The target is large ribosomal subunit protein mL53.

Target sequence: MSISFSGCRSRSGGLISAIAKQIKLINLKPLVKITVRFDPFYEKVSETRKFLYHISGPKVTATNISCILKTEIVCDDSSPTVTYSFESGENIILKTSNLSTLELLKVFNRHISDHTKPSEDKEIVNSSKKEKQHKR

Starting antibody Fv, with each chain numbered sequentially: VH: QVQLVQSGAEVKKPGASVKVSCKASGYTLTNRAINWVRQAPGQGLEWMGWIRGSDGETDYAQKVQGRVTMTADTSTSTAYMDLRSLRSDDTAVYYCARLELDPGGKITIVWGQGTTVTVSS VL: DIVMTQTPLSLSVTPGQPASISCKSSQSLEDGFVIYGPYWYLQKPGQPPQLLIYENTKRASGVPDRFSGSGSGTDFTLKISRVEAEDVGIYYCMQTRRKPPTFGQGTKVEIK

This is the structural model for those sequences.
């Protein structure tokens, strides 16, 4: 997935808008648990901590009040991870040390989309029935 | 604390169908998927599919695609697995299973007791 | 489909001794920065399976700490530090990276 807002540079206005767009897409309904694990003294944790900040917000948590958000703070010089478990039983671990917050949000939203509906976001829910689609 | 109680054993002839029920107690089906897994005699475990109770979304294993329908009735907290065009190699114990969390946030899987389906001529 | 291959297929252990079960996947359970950790189950005689390990290394609710999981890539291991009589049964690993989820063929653990 490309960064669609800033063209050839990381401008703060374009990045903020891209992050906000991804946050609006978050729907925790298919998840049962998210664990964000990091050593605060590890060199590459800031982007993972920003991700934690964004998913802790009230708009995101309201999408599934039953989803447990757990923070594991460690002191073992290990690299950070984000782990999430789906109600279907699937469990995914992300090694996040080399991911930006935007990349993290995009991957997170892609994995959620794979468990809720087809990959296309253009489909309009009509008044009769919602049609299930597989991601292609 | 959640229990999954399945319907009783069934004996069927080839070409018939079977509908296995899985009733959840203690909670509704709306916030957890029900997986169906089968185990032929003396064999390992084979995933068949899952259904999400809240919206009825399903995903089936390719091996049984076209012969299986999974449904859920939220008013009775019961999931169903309907397997059609039965063959002798469909003889197995059929399980439903659901992911749960304990108060400390640790994961477990709650399994039904199993339903033996025997397909014989 | 991803094939999960377990070794050994049968294991006979003196009570109190350690046991180790290997599980190899036909494809990596890692994809760049994404890890699809395997699950480990125990099926005791006459019972449905029970979850032991999720996320490769985490013990499920109620699972004693003598059970541990490890590994990465295609090679995963379940260890029992001291086998007890209640640990008898068939152990399965399972992957969820690709649909359909698939199980290993199982490892039968018996007490000598």
């Amino acid at each position: 997935m490309s960064i669609s807002f800033s063209g050839c540079r990381s401008r703060s206005g374009g990045l903020i808008s891209a992050i906000a767009k991804q946050i609006k897409l978050i729907n925790l309904k298919p998840l049962v648990k998210i664990t964000v694990r990091f050593d605060p003294f590890y060199e590459k944790v800031s982007e993972t901590r920003k991700f934690l900040y964004h998913i802790s917000g009230p708009k995101v948590t309201a999408t599934n009040i039953s989803c447990i958000l757990k923070t594991e703070i460690v002191c073992d010089d290990s690299s950070p991870t984000v782990t999430y478990s789906f109600e279907s039983g699937e469990n995914i671990i992300l090694k996040t040390s080399n991911l930006s917050t935007l990349e993290l949000l995009k991957v997170f939203n892609r994995h959620i989309s794979d468990h809720t509906k087809p990959s296309e976001d253009k489909e309009i829910v009509n008044s009769s029935k919602k049609e299930k689609q597989h991601k292609r | 604390q959640v229990q999954l109680v399945q319907s009783g054993a069934e004996v069927k002839k080839p070409g018939a169908s079977v509908k296995v029920s899985c009733k959840a107690s203690g909670y509704t089906l709306t916030n957890r998927a029900i997986n169906w897994v089968r185990q032929a005699p003396g064999q390992g475990l084979e995933w068949m599919g899952w259904i999400r109770g809240s919206d009825g979304e399903t995903d089936y294993a390719q091996k049984v695609q076209g012969r299986v329908t999974m449904t859920a009735d939220t008013s009775t907290s019961t999931a169903y697995m309907d397997l059609r065009s039965l063959r002798s190699d469909d003889t197995a114990v059929y399980y439903c299973a659901r992911l749960e969390l304990d108060p400390g946030g640790k994961i477990t899987i709650v399994w039904g007791q199993g339903t033996t389906v025997t397909v014989s001529s | 489909d991803i094939v999960m291959t377990q070794t050994p297929l049968s294991l006979s252990v003196t009570p109190g001794q350690p046991a180790s079960i290997s599980c190899k996947s036909s494809q990596s359970l890692e994809d760049g920065f994404v890890i699809y950790g395997p699950y480990w189950y125990l099926q005791k005689p006459g019972q449905p399976p029970q979850l032991l390990i999720y996320e490769n290394t985490k013990r499920a609710s109620g699972v004693p700490d003598r059970f541990s999981g490890s590994g990465s890539g295609t090679d995963f291991t379940l260890k029992i530090s001291r086998v007890e009589a209640e640990d008898v049964g068939i152990y399965y690993c399972m992957q969820t990276r690709r649909k359909p989820p698939t199980f290993g063929q199982g490892t039968k653990v018996e007490i000598k």

Every structure and outcome here reflects a computed view of the interface, not a laboratory measurement.

## Round 1

The heavy chain takes lysine in place of Arg32 and histidine in place of Arg52; the light chain, isoleucine in place of Val34 and aspartate in place of Tyr36. The starting design has no reliable placement, so their contacts are unknown. Think of this set as a predicted downgrade to binding. The variant is also unplaced, leaving no structural explanation.

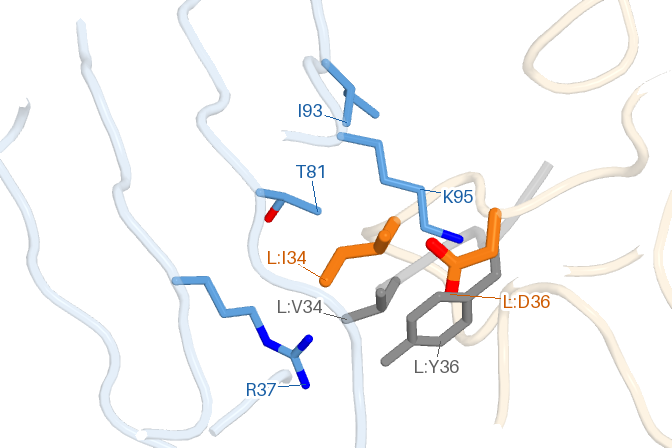
Light-chain Ile34 and Asp36 near target Ile93 and Lys95, with the old binder overlaid on the new pose (old side chains gray, new orange, target blue). The close-ups each come from a single predicted structure, whose polar contacts are dashed; the discussion ignores those that don't recur across predictions.

## Round 2

The starting design receives leucine in place of light-chain Ile35, whose partners are likewise unknown. With leucine installed, the antibody is expected to prove an inferior binder. No dependable pose emerges to say why.

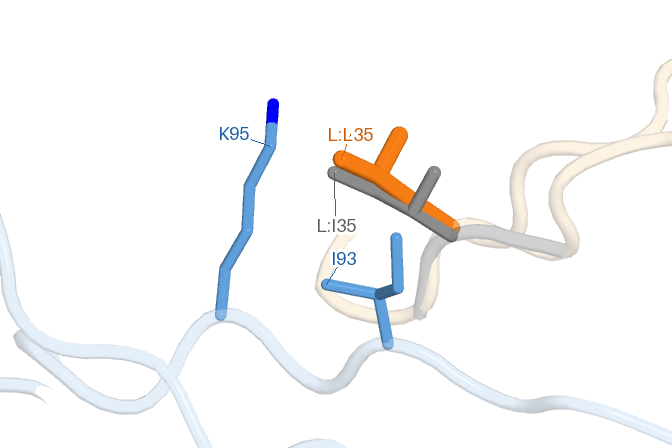
Leucine in place of light-chain Ile35, near target Ile93 and Lys95.

## Round 3

Still without contacts to go on, we have histidine in place of heavy-chain Ser54 and, in light-chain CDR-L1, tyrosine in place of Phe33, isoleucine in place of Val34 and glutamate in place of Ile35. Per the model, the combination probably enhances recognition greatly, and it becomes the working design.

A defined interface appears. Light-chain Tyr33 and Glu35 form backbone-to-backbone hydrogen bonds with target Lys95 and Ile93, respectively, much as neighboring strands do. The tyrosine also lies against target Lys95, Leu99 and Val107, the glutamate makes a salt bridge to that lysine, and the isoleucine between them meets target Leu94 and His111. Heavy-chain His54 rests on target Lys29, Pro30 and Glu87, hydrogen bonding to Glu87 and the His115 backbone. Strand pairing supported by complementary charge plausibly fixes the register, though no replacement can be credited alone.

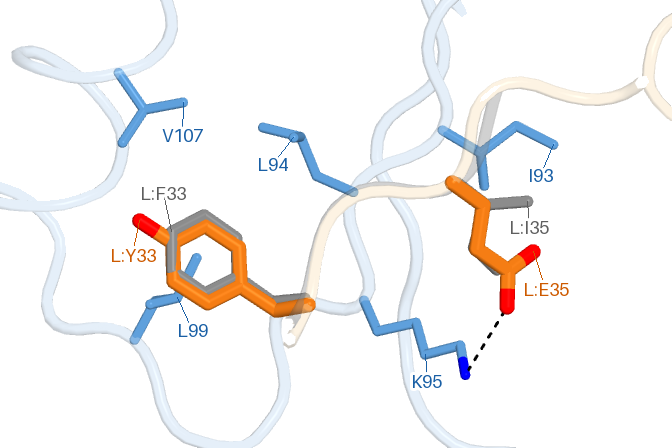
The light-chain Tyr33 and Glu35 replacements, with target Ile93, Lys95, Leu99 and Val107.

## Round 4

Tyrosine goes in place of heavy-chain Arg32, which leans on target Val32. Think of it as a large downgrade to predicted binding. The antibody no longer docks convincingly; perhaps a rigid ring cannot substitute for arginine's flexible, charged chain.

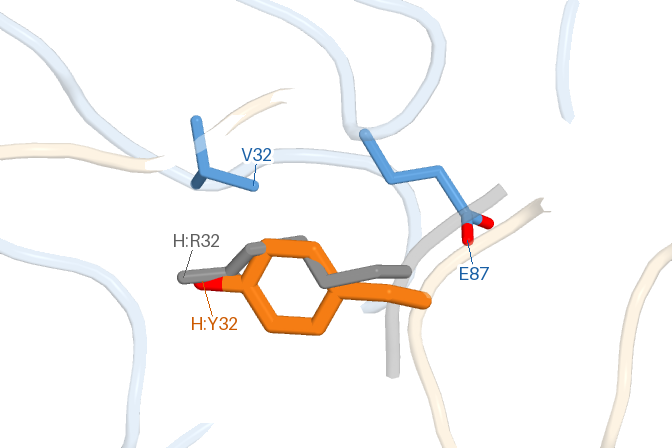
Tyrosine in place of heavy-chain Arg32, overlaid on the earlier pose near target Val32 and Glu87.

## Round 5

The heavy chain takes isoleucine in place of Arg32, against target Val32, and leucine in place of Asp55, which grazes target His115 and Thr116. The light chain takes tryptophan in place of Tyr33, paired with target Lys95, and lysine in place of Gly37, just reaching target Asn91. With these installed, the model expects a far inferior binder. Its placement is uncertain, though added bulk in CDR-L1 might obstruct strand pairing.

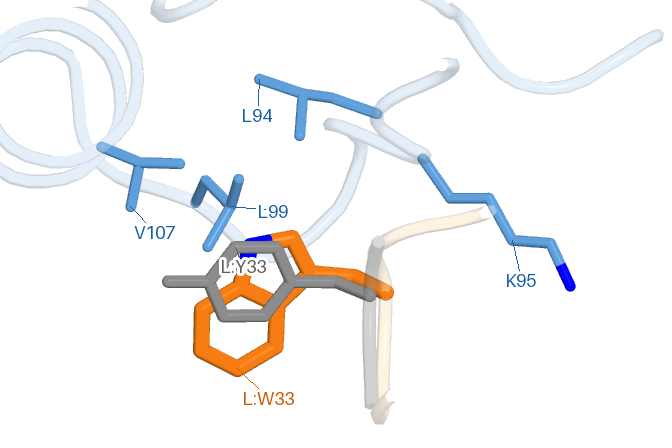
Tryptophan in place of light-chain Tyr33, near target Lys95, Leu99 and Val107.

## Round 6

The heavy chain receives tyrosine in place of Arg32, threonine in place of Gly53, serine in place of His54 and leucine in place of Glu57. The arginine touches target Val32, the glycine and histidine hydrogen bond to target Glu87, and the glutamate sits near like-charged target Glu120. Per the model, recognition is probably severely impaired. No clear pose remains, and the tyrosine, damaging alone in round 4, could suffice to explain that.

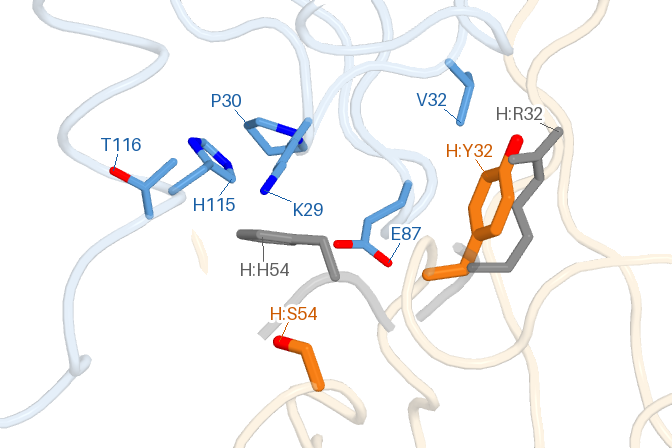
The heavy-chain Ser54 and Tyr32 replacements, overlaid on the earlier pose near target Lys29, Val32 and Glu87.

## Round 7

Here arginine stands in place of heavy-chain Asn31, which only brushes target Glu87. Think of this as a major computed downgrade to binding. The pose becomes unreliable despite the prospect of a salt bridge, and the slight original contact does not explain why.

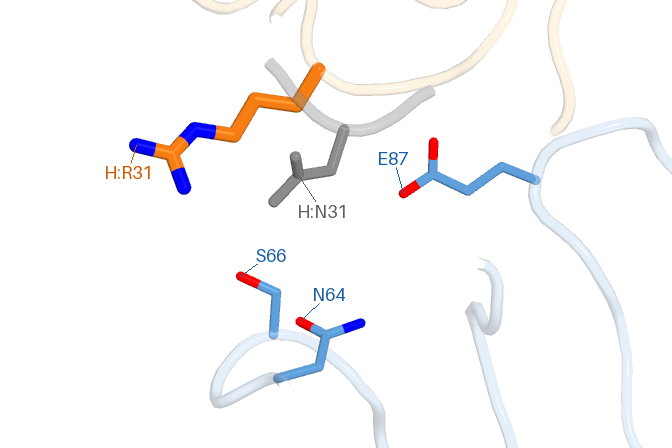
Arginine in place of heavy-chain Asn31, near target Asn64, Ser66 and Glu87.

## Round 8

Phenylalanine goes in place of heavy-chain Gly53, whose backbone bonds to target Glu87. The light chain takes aspartate in place of Glu35, arginine in place of Tyr36 and asparagine in place of Gly37, a stretch running along target Lys95, Ile93, Ile92 and Asn91. With these installed, the antibody is predicted to be much inferior. It finds no settled position, possibly because both chains' footholds are disturbed together.

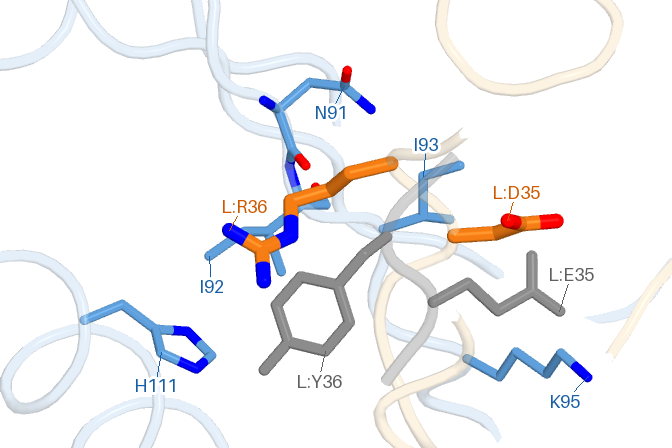
The light-chain Arg36 and Asp35 replacements, overlaid on the earlier pose near target Ile92, Ile93 and Lys95.

## Round 9

The heavy chain takes leucine in place of Ala33, against target Glu87 and Ser88; glutamine in place of Arg52, skimming target Glu87 and His115 through Lys117; and lysine in place of Leu101, against target Ile68. Asparagine goes in place of light-chain Tyr39, which hydrogen bonds to target Gly89 and Asn91. Per the model, these probably impair recognition sharply. With no trustworthy pose, crowding at the alanine site and charge at a hydrophobic contact are only guesses.

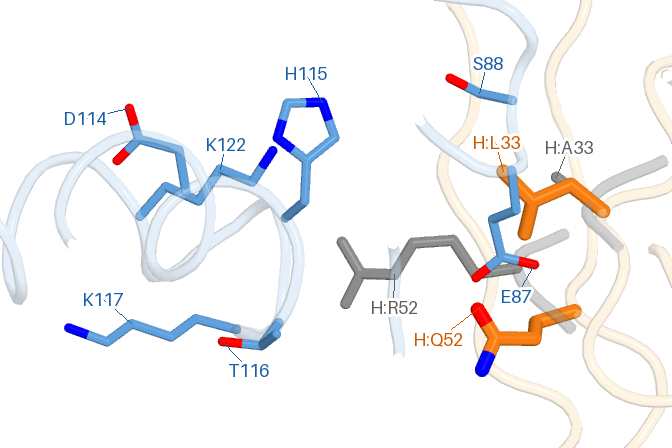
The heavy-chain Gln52 and Leu33 replacements, overlaid on the earlier pose near target Glu87, Ser88 and His115.

## Round 10

Histidine goes in place of heavy-chain Asn31, at the edge of target Glu87. The light chain takes threonine in place of Tyr33 and phenylalanine in place of Glu35, both partners of target Lys95, plus phenylalanine in place of Glu55, against target Thr83 and Asn91. Think of the set as a steep downgrade to modelled binding. New contacts cannot be assigned, but removing both the ring and the negative charge beside that lysine is a plausible cause.

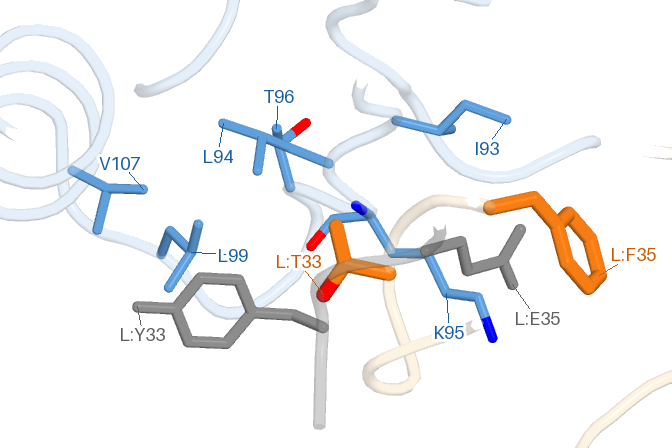
The light-chain Thr33 and Phe35 replacements, overlaid on the earlier pose near target Ile93, Lys95 and Leu99.

## Round 11

The heavy chain takes tyrosine in place of His54, bonded to target Glu87 and His115; histidine in place of Asp59, which has no consistent partner; and tyrosine in place of Leu99, against target Val32 and Gly89. Asparagine goes in place of light-chain Glu55, against target Thr83 and Asn91. With these installed, the prediction is a far inferior binder.

The pose shifts. Heavy-chain Tyr54 keeps the histidine's packing but none of its hydrogen bonds, and heavy-chain Tyr99 trades target Val32 for Ser88. Light-chain Asn55 leaves target Thr83 for Ile93 and bonds to the Asn91 backbone. The lost hydrogen bonds may contribute, but their share cannot be separated.

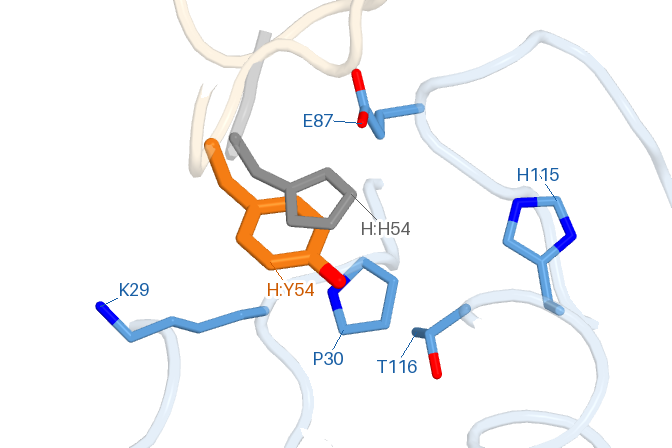
Tyrosine in place of heavy-chain His54, near target Lys29, Pro30, Glu87 and His115.

## Round 12

The heavy chain receives histidine in place of Ala33 and asparagine in place of His54, both bonded to target Glu87. The light chain receives leucine in place of Glu35, partner of target Lys95, and isoleucine in place of Lys99, which makes no lasting contact. Per the model, recognition probably suffers greatly. The docking is unresolved; leucine cannot keep the salt bridge, and histidine may crowd the alanine site.

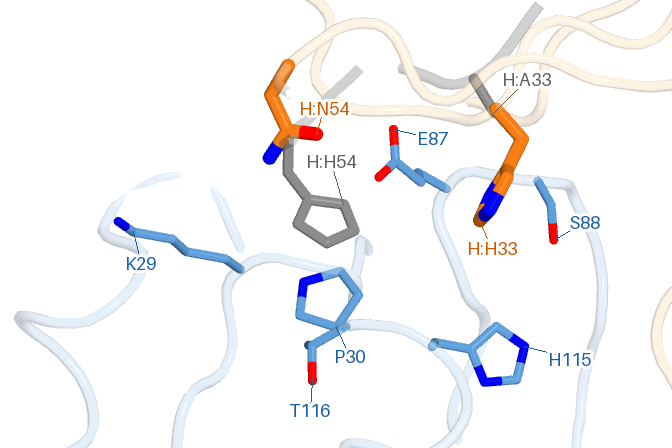
The heavy-chain Asn54 and His33 replacements, overlaid on the earlier pose near target Pro30, Glu87 and Ser88.

## Round 13

The sole replacement is aspartate in place of light-chain Glu35, which pairs with the target's Ile93 backbone and bridges to Lys95. Think of it as a large predicted downgrade. The defined pose disappears although the charge is unchanged, suggesting that glutamate's extra methylene is needed to reach the lysine, or that aspartate suits a strand-like backbone less well.

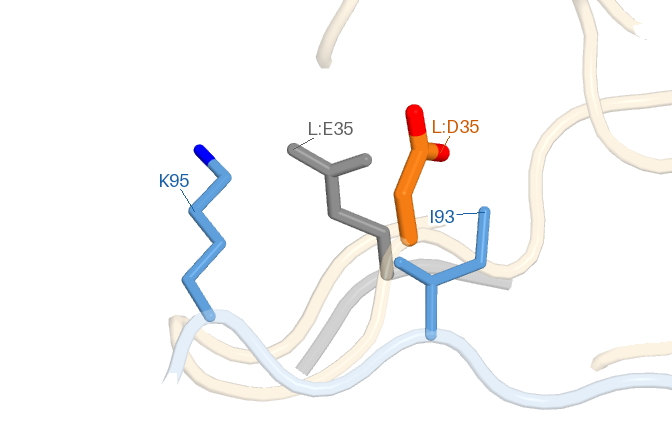
Aspartate in place of light-chain Glu35, overlaid on the earlier pose near target Ile93 and Lys95.

## Round 14

Tyrosine goes in place of light-chain Pro101, a CDR-L3 residue with no regular target contact. With tyrosine installed, the antibody is expected to prove a superior binder, and it becomes the working design.

The tyrosine lies against target Glu90 and hydrogen bonds to it. Elsewhere, light-chain Gly37 gains a backbone hydrogen bond to target Asn91, and light-chain Lys58 a salt bridge to target Glu72. The longer side chain apparently spans a gap that proline leaves open, which may help seat the light chain.

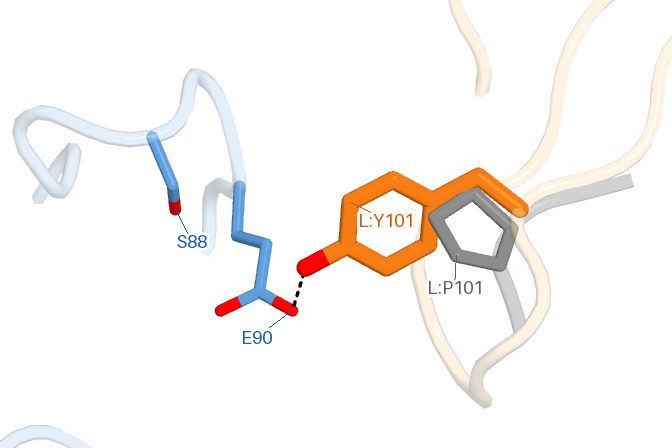
Tyrosine in place of light-chain Pro101, near target Ser88 and Glu90.

## Round 15

Glutamine goes in place of light-chain Glu55, which touches target Thr83 and Asn91 and now hydrogen bonds to Ser85. Per the model, this probably impairs recognition.

Glutamine lies along target Asn91, Ile92 and Ile93, giving up Thr83 and Ser85. A few contacts form elsewhere, but the bonds just gained by light-chain Gly37 and Lys58 vanish, and heavy-chain Leu101 leaves target Ile68. Since size hardly changes, the carboxylate seems to matter, perhaps as the stronger acceptor for the serine hydroxyl.

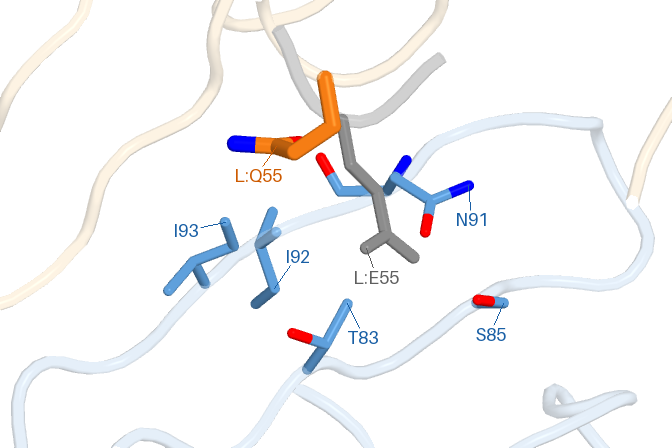
Glutamine in place of light-chain Glu55, near target Thr83, Ser85 and Asn91.

## Round 16

The heavy chain takes proline in place of Gly53 and serine in place of His54, both backbone-bonded to target Glu87. The light chain takes arginine in place of Glu30, salt-bridged to target Lys95, and valine in place of Ile34, against target Leu94 and His111. Think of these as a major downgrade to computed binding.

Valine keeps its partners, but both backbone bonds go, serine merely grazes target Lys29, and the new arginine puts positive charge beside target Lys95. Repulsion and lost bonds likely outweigh a new salt bridge from heavy-chain Arg52 to target Glu87.

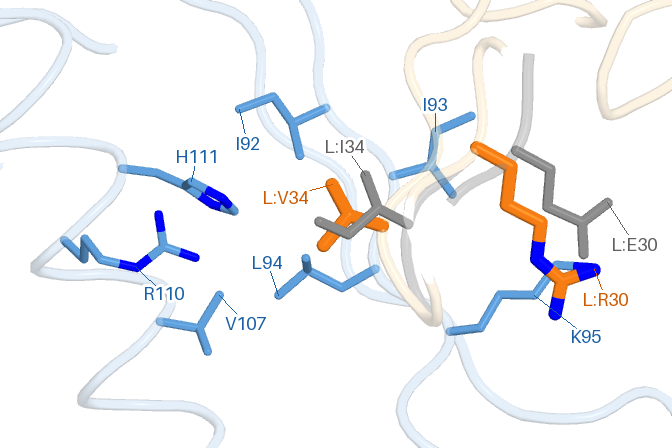
The light-chain Val34 and Arg30 replacements, with target Leu94, Lys95 and His111.

## Round 17

Histidine goes in place of heavy-chain Arg52, which now bonds to the target's His115 backbone and touches Thr116. The light chain takes serine in place of Gly32, brushing target Lys95; phenylalanine in place of Tyr33, paired with that lysine; and aspartate in place of Glu55, bonded to target Ser85. With these installed, the model expects a much inferior binder.

Phenylalanine preserves the tyrosine's contacts, while serine makes no persistent ones. Histidine loses the arginine's hydrogen bond, and aspartate leaves target Thr83 and Ser85 for Ile93. Despite some new heavy-chain packing, light-chain Gly37 and Lys58 again lose their bonds. The histidine and aspartate look the likelier causes.

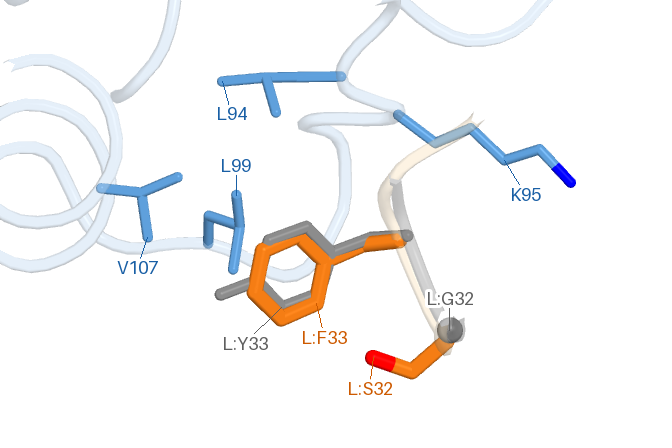
The light-chain Phe33 and Ser32 replacements, with target Lys95, Leu99 and Val107.

## What the predictions favor

The best design is that of round 14, predicted to bind far better than the start. It carries heavy-chain His54 and light-chain Tyr33, Ile34, Glu35 and Tyr101.

Final sequence: VH: QVQLVQSGAEVKKPGASVKVSCKASGYTLTNRAINWVRQAPGQGLEWMGWIRGHDGETDYAQKVQGRVTMTADTSTSTAYMDLRSLRSDDTAVYYCARLELDPGGKITIVWGQGTTVTVSS VL: DIVMTQTPLSLSVTPGQPASISCKSSQSLEDGYIEYGPYWYLQKPGQPPQLLIYENTKRASGVPDRFSGSGSGTDFTLKISRVEAEDVGIYYCMQTRRKPYTFGQGTKVEIK

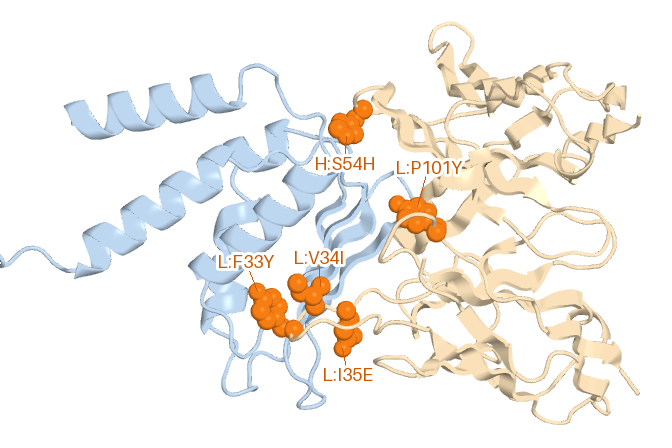
The final complex, target pale blue and binder pale orange, with side chains that differ from the start as orange spheres.

The predictions favor a CDR-L1 that pairs with the target strand from Ile93 to Lys95. That means an aromatic ring at light-chain position 33, a branched hydrophobe at 34, and glutamates at 30 and 35 to meet target Lys95. Nearby, light-chain Glu55 and Tyr101 supply hydrogen bonds to target Ser85 and Glu90. Single replacements support light-chain Glu35, Glu55 and Tyr101 most directly.

On the heavy chain, the favored arrangement surrounds target Glu87 with backbone hydrogen bonds from small Ala33 and Gly53 and from His54, although this evidence comes from grouped replacements.

The model argues against shortening light-chain Glu35, neutralizing light-chain Glu55, and putting arginine at heavy-chain position 31 or tyrosine at 32. More tentatively, it disfavors positive charge beside target Lys95 and added bulk around target Glu87.